The starting design is a nanobody against the cupin domain of a bacterial (S)-ureidoglycine aminohydrolase, and it sits mostly on the target's loops.

Target sequence: METILFKKQGEAHFTKEFDGKTTSDRIILPEPDGCRVKVTMFRPKVGFHALDIAYTCDETVHMVSGEIRIHLPDGTDVDLERGDTYLAPAGAVYGLTALANSEVFCVFSQAGDGPLPDDT

Starting nanobody: EVQLVESGGGLVQAGGSLRLSCAASGRTDDILTLGWFRQAPGKERTFVARIIVGGGYTYYADSVKGRFTISRDNAKNTVYLQMNSLKPEDTAIYYCAAKLMNNFPDEYDYWGQGTQVTVSS

Predicted structure:
Amino acid sequence: METILFKKQGEAHFTKEFDGKTTSDRIILPEPDGCRVKVTMFRPKVGFHALDIAYTCDETVHMVSGEIRIHLPDGTDVDLERGDTYLAPAGAVYGLTALANSEVFCVFSQAGDGPLPDDT
Amino acid sequence: EVQLVESGGGLVQAGGSLRLSCAASGRTDDILTLGWFRQAPGKERTFVARIIVGGGYTYYADSVKGRFTISRDNAKNTVYLQMNSLKPEDTAIYYCAAKLMNNFPDEYDYWGQGTQVTVSS
Repeated sequence: METILFKKQGEAHFTKEFDGKTTSDRIILPEPDGCRVKVTMFRPKVGFHALDIAYTCDETVHMVSGEIRIHLPDGTDVDLERGDTYLAPAGAVYGLTALANSEVFCVFSQAGDGPLPDDT
Repeated sequence: EVQLVESGGGLVQAGGSLRLSCAASGRTDDILTLGWFRQAPGKERTFVARIIVGGGYTYYADSVKGRFTISRDNAKNTVYLQMNSLKPEDTAIYYCAAKLMNNFPDEYDYWGQGTQVTVSS
């Protein structure tokens, strides 16, 4: 299948809500879209806090706006703001606090057995 | 599809010790965190201690730091709570809980039936 998938603003499959105010738009999903990635826009409100987060796939995150704090298991904190990127590999454990209302672009990639398209 | 079974509760005098065990069975490959919570009569369930399976990091409620130790058997999905210097306020039903990977936000997925700990003066 070689059809380009376009998702315009407002075309997420659905919006998931947390704590009544924090949201995540499910923009691209593997099953309905026939692809190997999940793409979300996560919008935590200031004060959002979660611990012991880990996924069975890689998570790449780009900060579109705002500021978040990543809590590492050893007690180290890393603050991220607009323009910053991180990757949490499969099995990596972290916590997250929103230090401001934020927009966080997240790509989840399944562990695959083939090369990525850019293995030049 | 994870089952948690606690054991080791009982009656003990203040200043004494108990060791609780929690055996996890079923589909255990995705367990991220194993933890202990407790509920005193008429109170809400509160956090006691937890251990991250992959890295062995441990965390404790302030009320139990220095007195309680959480540990895990490396070869098994069994977690222990060593409780020393027990006080009457430690009296509660103690629950084992498991949190799986891929969960967000931070909520525990499976709970045991609980084991009673009673500390008498």

Residues are numbered sequentially along each chain, not by an antibody scheme. All structures and binding effects here are computed, not measured.

The nanobody's L32 and T33 (CDR1), R50 and I52 (CDR2), and K99 (CDR3) gather around target D52. Its Y57 and Y59 reach the target loop containing P73. Further along CDR3, M101 and N102 follow target A54 to T56, while F104 and P105 lie against an aromatic patch around target F18. Each candidate is compared with the parent, meaning the best design so far.

## Candidate 1: T33Y and F104L

Together, T33Y and F104L are predicted to destabilize the complex severely. The parent's T33 hydrogen-bonds to target D52, and F104 rests against target F18, F42, F48, A50 and I53. The variant has no reliable pose. Tyrosine may crowd the aspartate, but the two swaps cannot be separated.

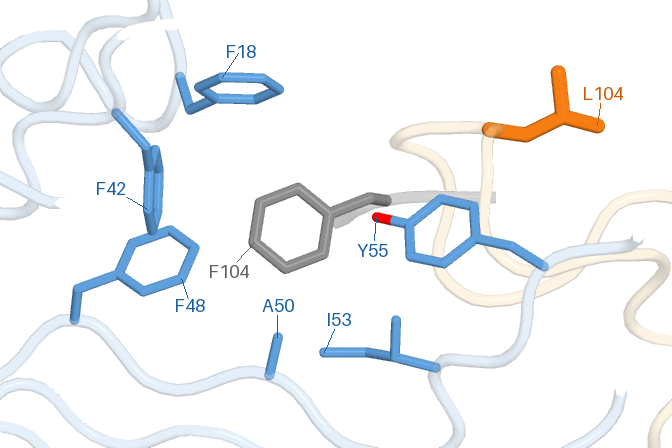
F104L laid onto the parent's pose near target F18, F42 and F48, with the old side chain gray, the new one orange and target residues blue. In every panel, a dashed line is a polar contact in that particular model; some don't hold up in repeat predictions, and the text doesn't count them.

## Candidate 2: T33S

T33S likely binds more loosely than the parent, going by the model. Serine keeps the hydrogen bond to target D52, so the contacts don't explain the drop. Threonine's methyl group may help hold the hydroxyl in position.

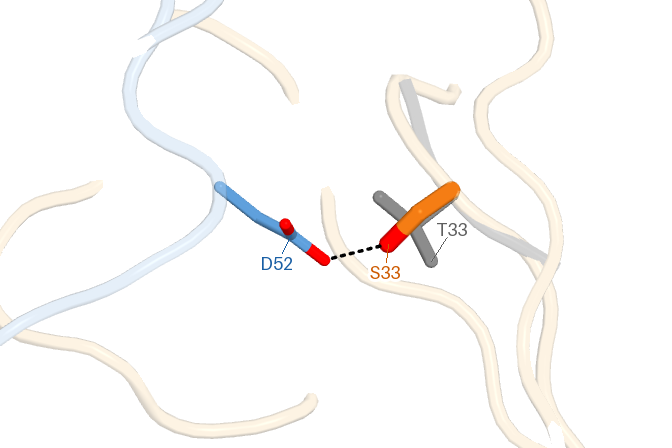
T33S beside target D52.

## Candidate 3: Y59R and K99R

Y59R and K99R should make the nanobody bind much worse, according to the prediction. Y59 hydrogen-bonds to the backbone of target P73, and K99 to that of target L51 and D52. Arginine can donate hydrogen bonds too, but with different geometry, and no dependable pose emerges. Either swap could be responsible.

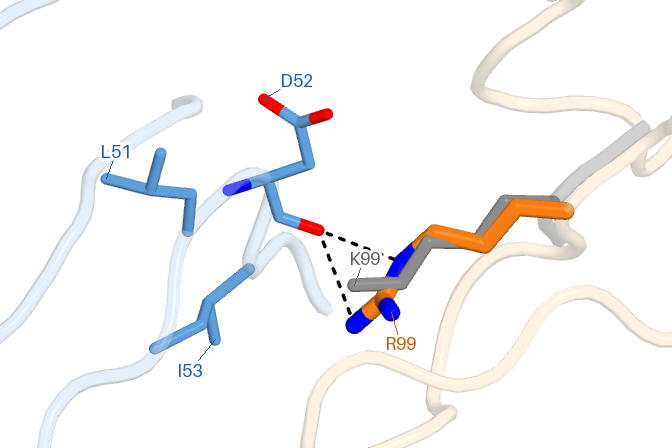
K99R near target L51, D52 and I53.

## Candidate 4: I52S

I52S is predicted to be strongly affinity-reducing. The isoleucine packs against target D52 and V93, and with serine the model finds no convincing arrangement. A small polar side chain probably leaves that space poorly filled.

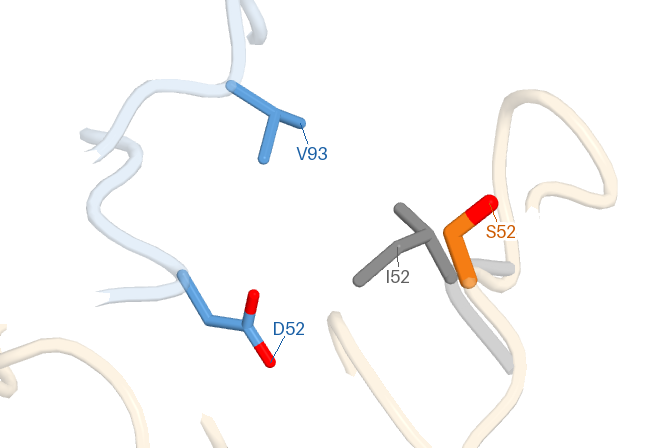
I52S laid onto the parent's pose, with target D52 and V93.

## Candidate 5: R50F and M101W

R50F with M101W is computed to be very unfavorable for binding. The first swap removes a salt bridge to target D52, and the second puts a bulky ring where flexible methionine lies along target A54, Y55 and T56. The resulting pose is too uncertain to tell which matters.

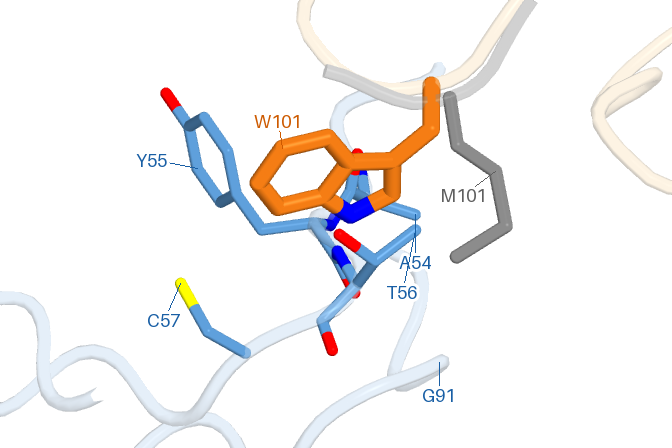
M101W laid onto the parent's pose, near target A54, Y55 and T56.

## Candidate 6: L32V and Y57F

With L32V and Y57F, predicted binding improves. Valine keeps leucine's contacts with target D52, A54 and V93 but gives up I53. Phenylalanine covers target P73 and D74 as tyrosine does, suggesting the hydroxyl is dispensable. The nanobody's M101 also gains target G91. Neither swap can take sole credit, and both go into the new parent.

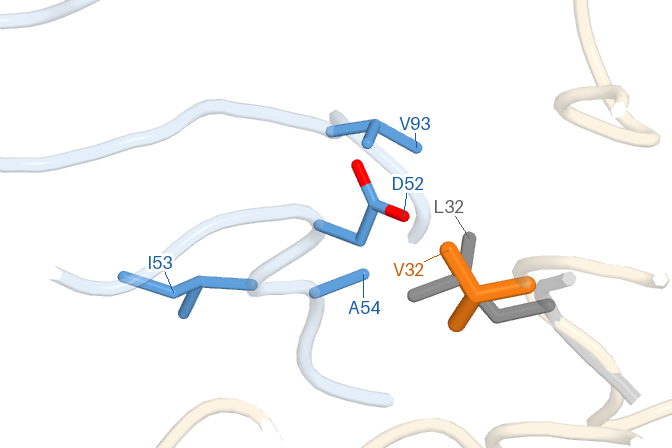
L32V among target D52, I53, A54 and V93.

## Candidate 7: V32I

V32I is expected to destabilize the complex. Isoleucine still touches target D52 and A54 but loses V93, while CDR3 loses the contacts of M101 with target G91 and N102 with target Y55. The extra carbon may shift the neighboring loop, so valine stays.

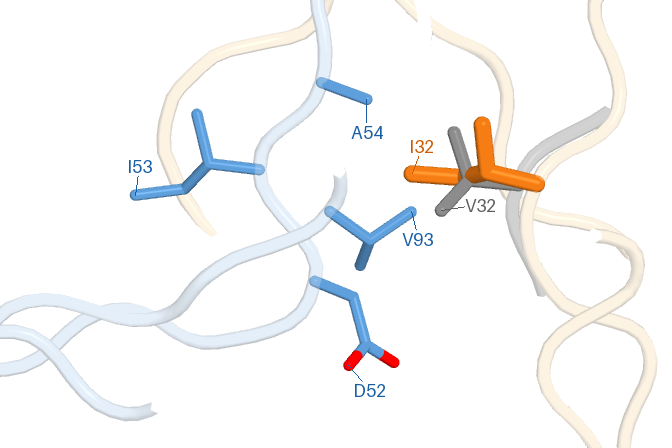
V32I with target D52, I53, A54 and V93.

## Candidate 8: T33I

T33I is modelled as a far looser binder than the parent. Threonine both packs against and hydrogen-bonds to target D52. Isoleucine keeps the branched shape but has no hydroxyl, and it yields no trustworthy pose. A greasy group is probably a poor neighbor for that carboxylate.

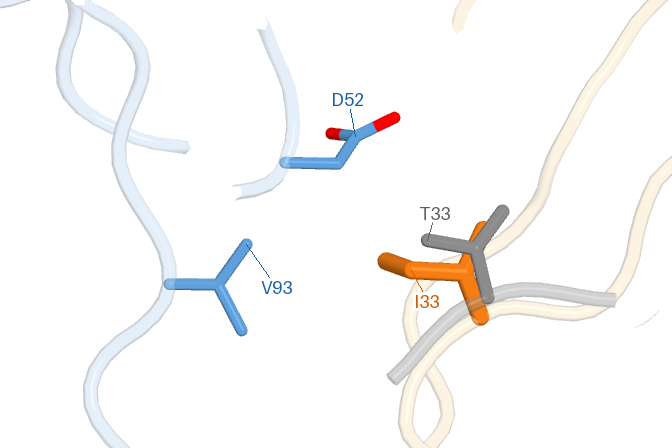
T33I near target D52 and V93.

## Candidate 9: R50F

On its own, R50F is predicted to make the nanobody bind much worse. Phenylalanine cannot replace arginine's salt bridge to target D52, and the model cannot place the variant reliably. This swap could therefore account for candidate 5, leaving the effect of M101W unknown.

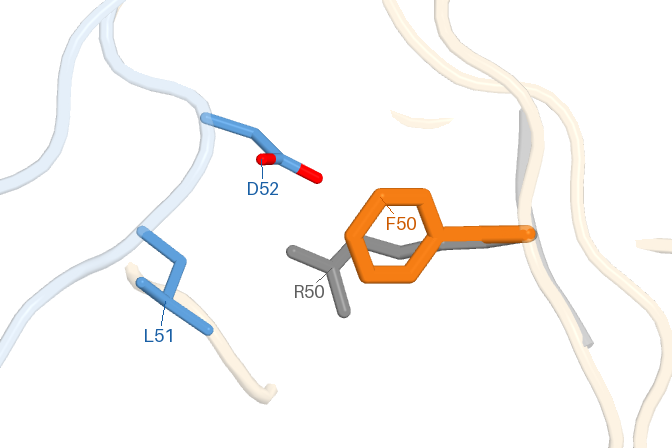
R50F laid onto the parent's pose, near target L51 and D52.

## Candidate 10: N102A

N102A comes out as affinity-reducing in the calculation. Alanine keeps the backbone hydrogen bond to target A54 and the contact with Y55, but loses asparagine's packing and hydrogen bonds with target T56, both side chain and backbone. The nanobody's P105 also leaves target F48. The amide appears to help secure this stretch of CDR3.

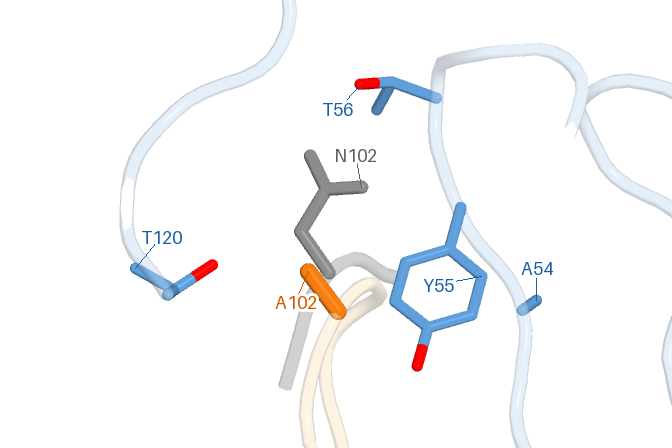
N102A alongside target A54, Y55 and T56.

## Candidate 11: T33N

The predicted effect of T33N on binding is strongly unfavorable. Asparagine still hydrogen-bonds to target D52 but no longer packs against it, and a new contact between N102 and target P117 does not compensate. Taken with serine, isoleucine and tyrosine, this suggests position 33 needs threonine's compact shape as well as its hydroxyl.

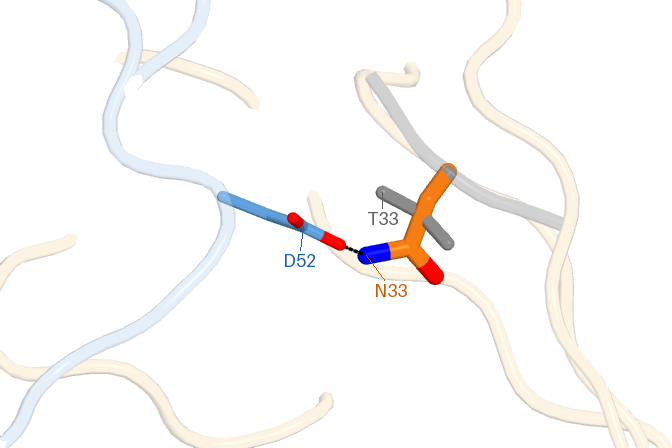
T33N next to target D52.

## Candidate 12: D106N and Y108F

With D106N and Y108F, computed binding weakens sharply. In the parent, D106 has no lasting target contact and Y108 only grazes target D52. F108 loses that touch, while N106 packs on target A50 and hydrogen-bonds to H49 and D52. Other peripheral contacts appear too.

However, the nanobody loses T33's hydrogen bond and R50's salt bridge to target D52, plus Y59's hydrogen bond to target P73. The pair seems to trade central interactions for less useful ones.

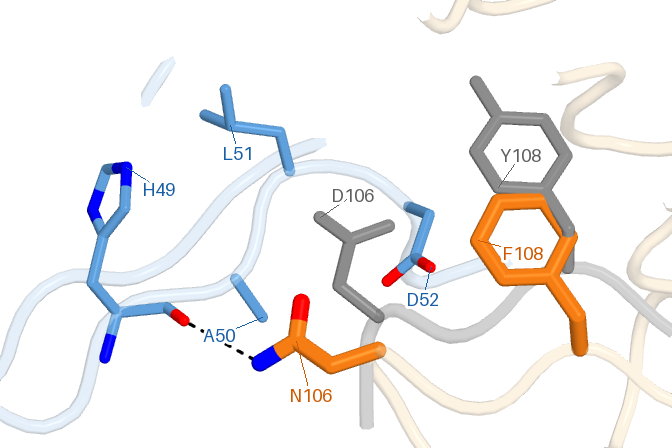
D106N and Y108F near target H49, A50, L51 and D52.

## Candidate 13: I52R

I52R is predicted to destabilize the complex greatly. In this parent, the isoleucine rests on target V93, and arginine gives no credible pose. Since serine fares badly too, the position probably needs a medium-sized hydrophobic side chain, despite the acidic target D52 nearby.

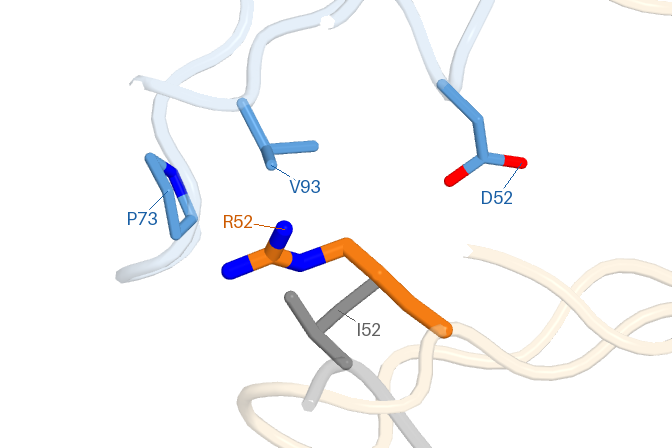
I52R near target D52, P73 and V93.

## Candidate 14: P105T

P105T likely binds more tightly than the parent, the model says. Proline packs against target F18 and F48, whereas threonine only brushes A50 and L51. Elsewhere, D106 now touches target H49 and hydrogen-bonds to the L51 backbone, and I52 reaches target P73, although M101 loses target Y55 and G91. Removing the proline may let CDR3 settle differently. P105T is carried forward.

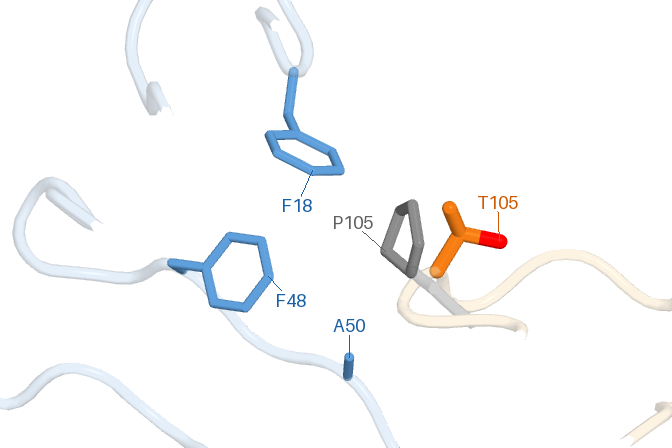
P105T near target F18, F48 and A50.

## Candidate 15: R50H

R50H is expected to make the nanobody bind far worse. Histidine, shorter and mostly uncharged, loses the salt bridge and makes no stable target contact. T33 stops packing on target D52, and I52 and Y59 lose interactions with target P73, though M101 regains target Y55 and G91. As with phenylalanine, the likely problem is losing arginine's reach and charge.

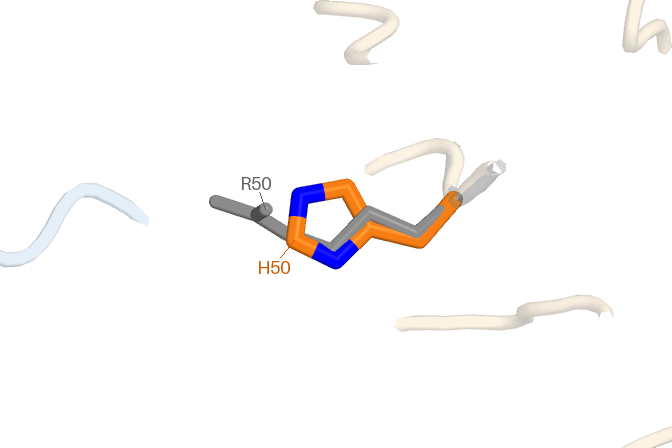
R50H with the old binder laid onto the new pose, where no target residue is close enough to be drawn.

## Candidate 16: F104P

F104P is computed to be affinity-enhancing. Phenylalanine contacts target F18, F42, F48 and I53, while proline keeps only F18. The nanobody's K99 regains a hydrogen bond to the backbone of target D52. Proline may favor a loop shape that is worth more than the lost packing, although the contacts alone don't establish that. This becomes the parent.

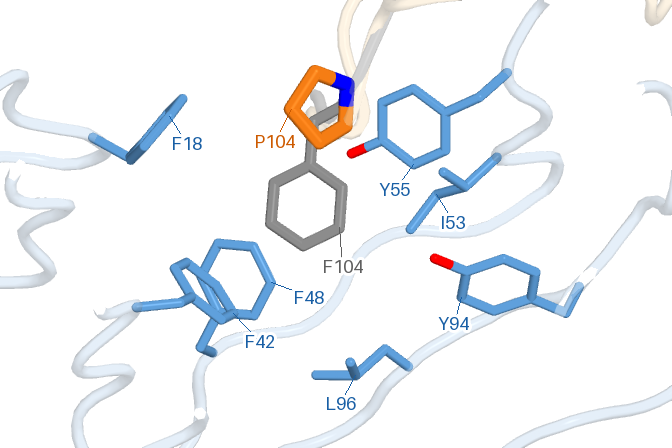
F104P facing target F18, F42, F48 and I53.

## Candidate 17: T105P

T105P, which restores the original proline, is predicted to be very unfavorable for binding. Threonine now touches target F18, and proline adds A50 and I53, while M101 and N102 gain packing on target Y55 and T56. But K99 loses its hydrogen bond to target D52, D106 leaves target H49, and I52 leaves target P73. As in candidate 14, proline here seems to keep the neighboring residues from seating well, so threonine stays.

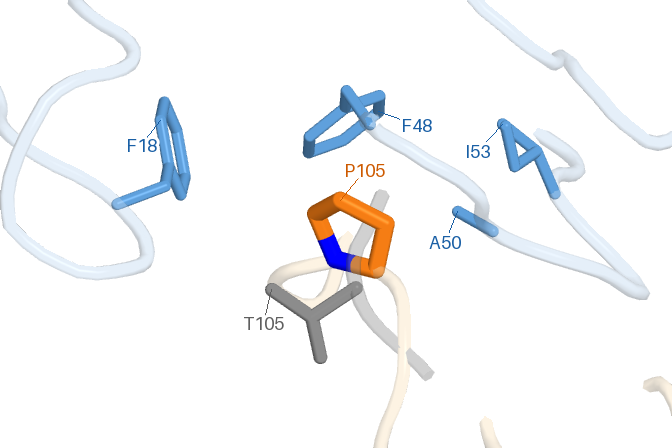
T105P among target F18, F48, A50 and I53.

## The final design

The best design is candidate 16, which carries L32V, Y57F, F104P and P105T. Its modelled interface is confident, and it is predicted to bind far better than the start.

Final nanobody: EVQLVESGGGLVQAGGSLRLSCAASGRTDDIVTLGWFRQAPGKERTFVARIIVGGGFTYYADSVKGRFTISRDNAKNTVYLQMNSLKPEDTAIYYCAAKLMNNPTDEYDYWGQGTQVTVSS

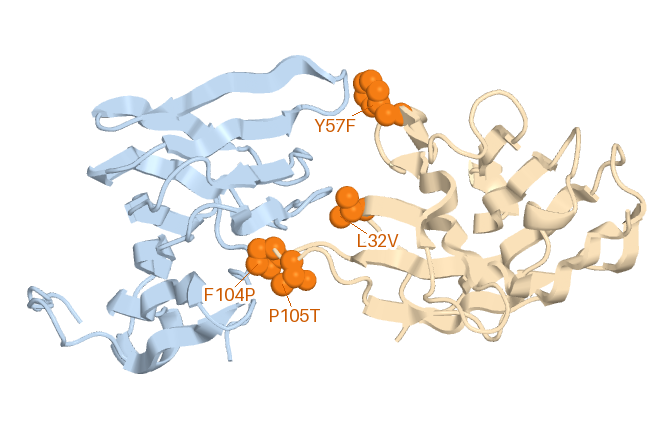
The whole final complex, with the target pale blue, the nanobody pale orange and side chains that differ from the start as orange spheres.

## What this target wants

Above all, the predictions favor a close fit around target D52: arginine at nanobody position 50 for the salt bridge, threonine at 33 for a hydrogen bond with packing, and hydrophobic isoleucine at 52 against target V93. Valine suits position 32, and an aromatic ring at 57 covers target P73 and D74. K99 and Y59 bond to the target backbone and look worth keeping, though they are only tested together.

In CDR3, the predictions favor asparagine at 102 to engage target T56, then proline at 104 and threonine at 105 by target F18, with D106 against target H49 to L51. They disfavor proline at 105, polar or charged residues at 52, every replacement tried at 33 and 50, and extra peripheral contacts that come at the expense of the bonds to target D52.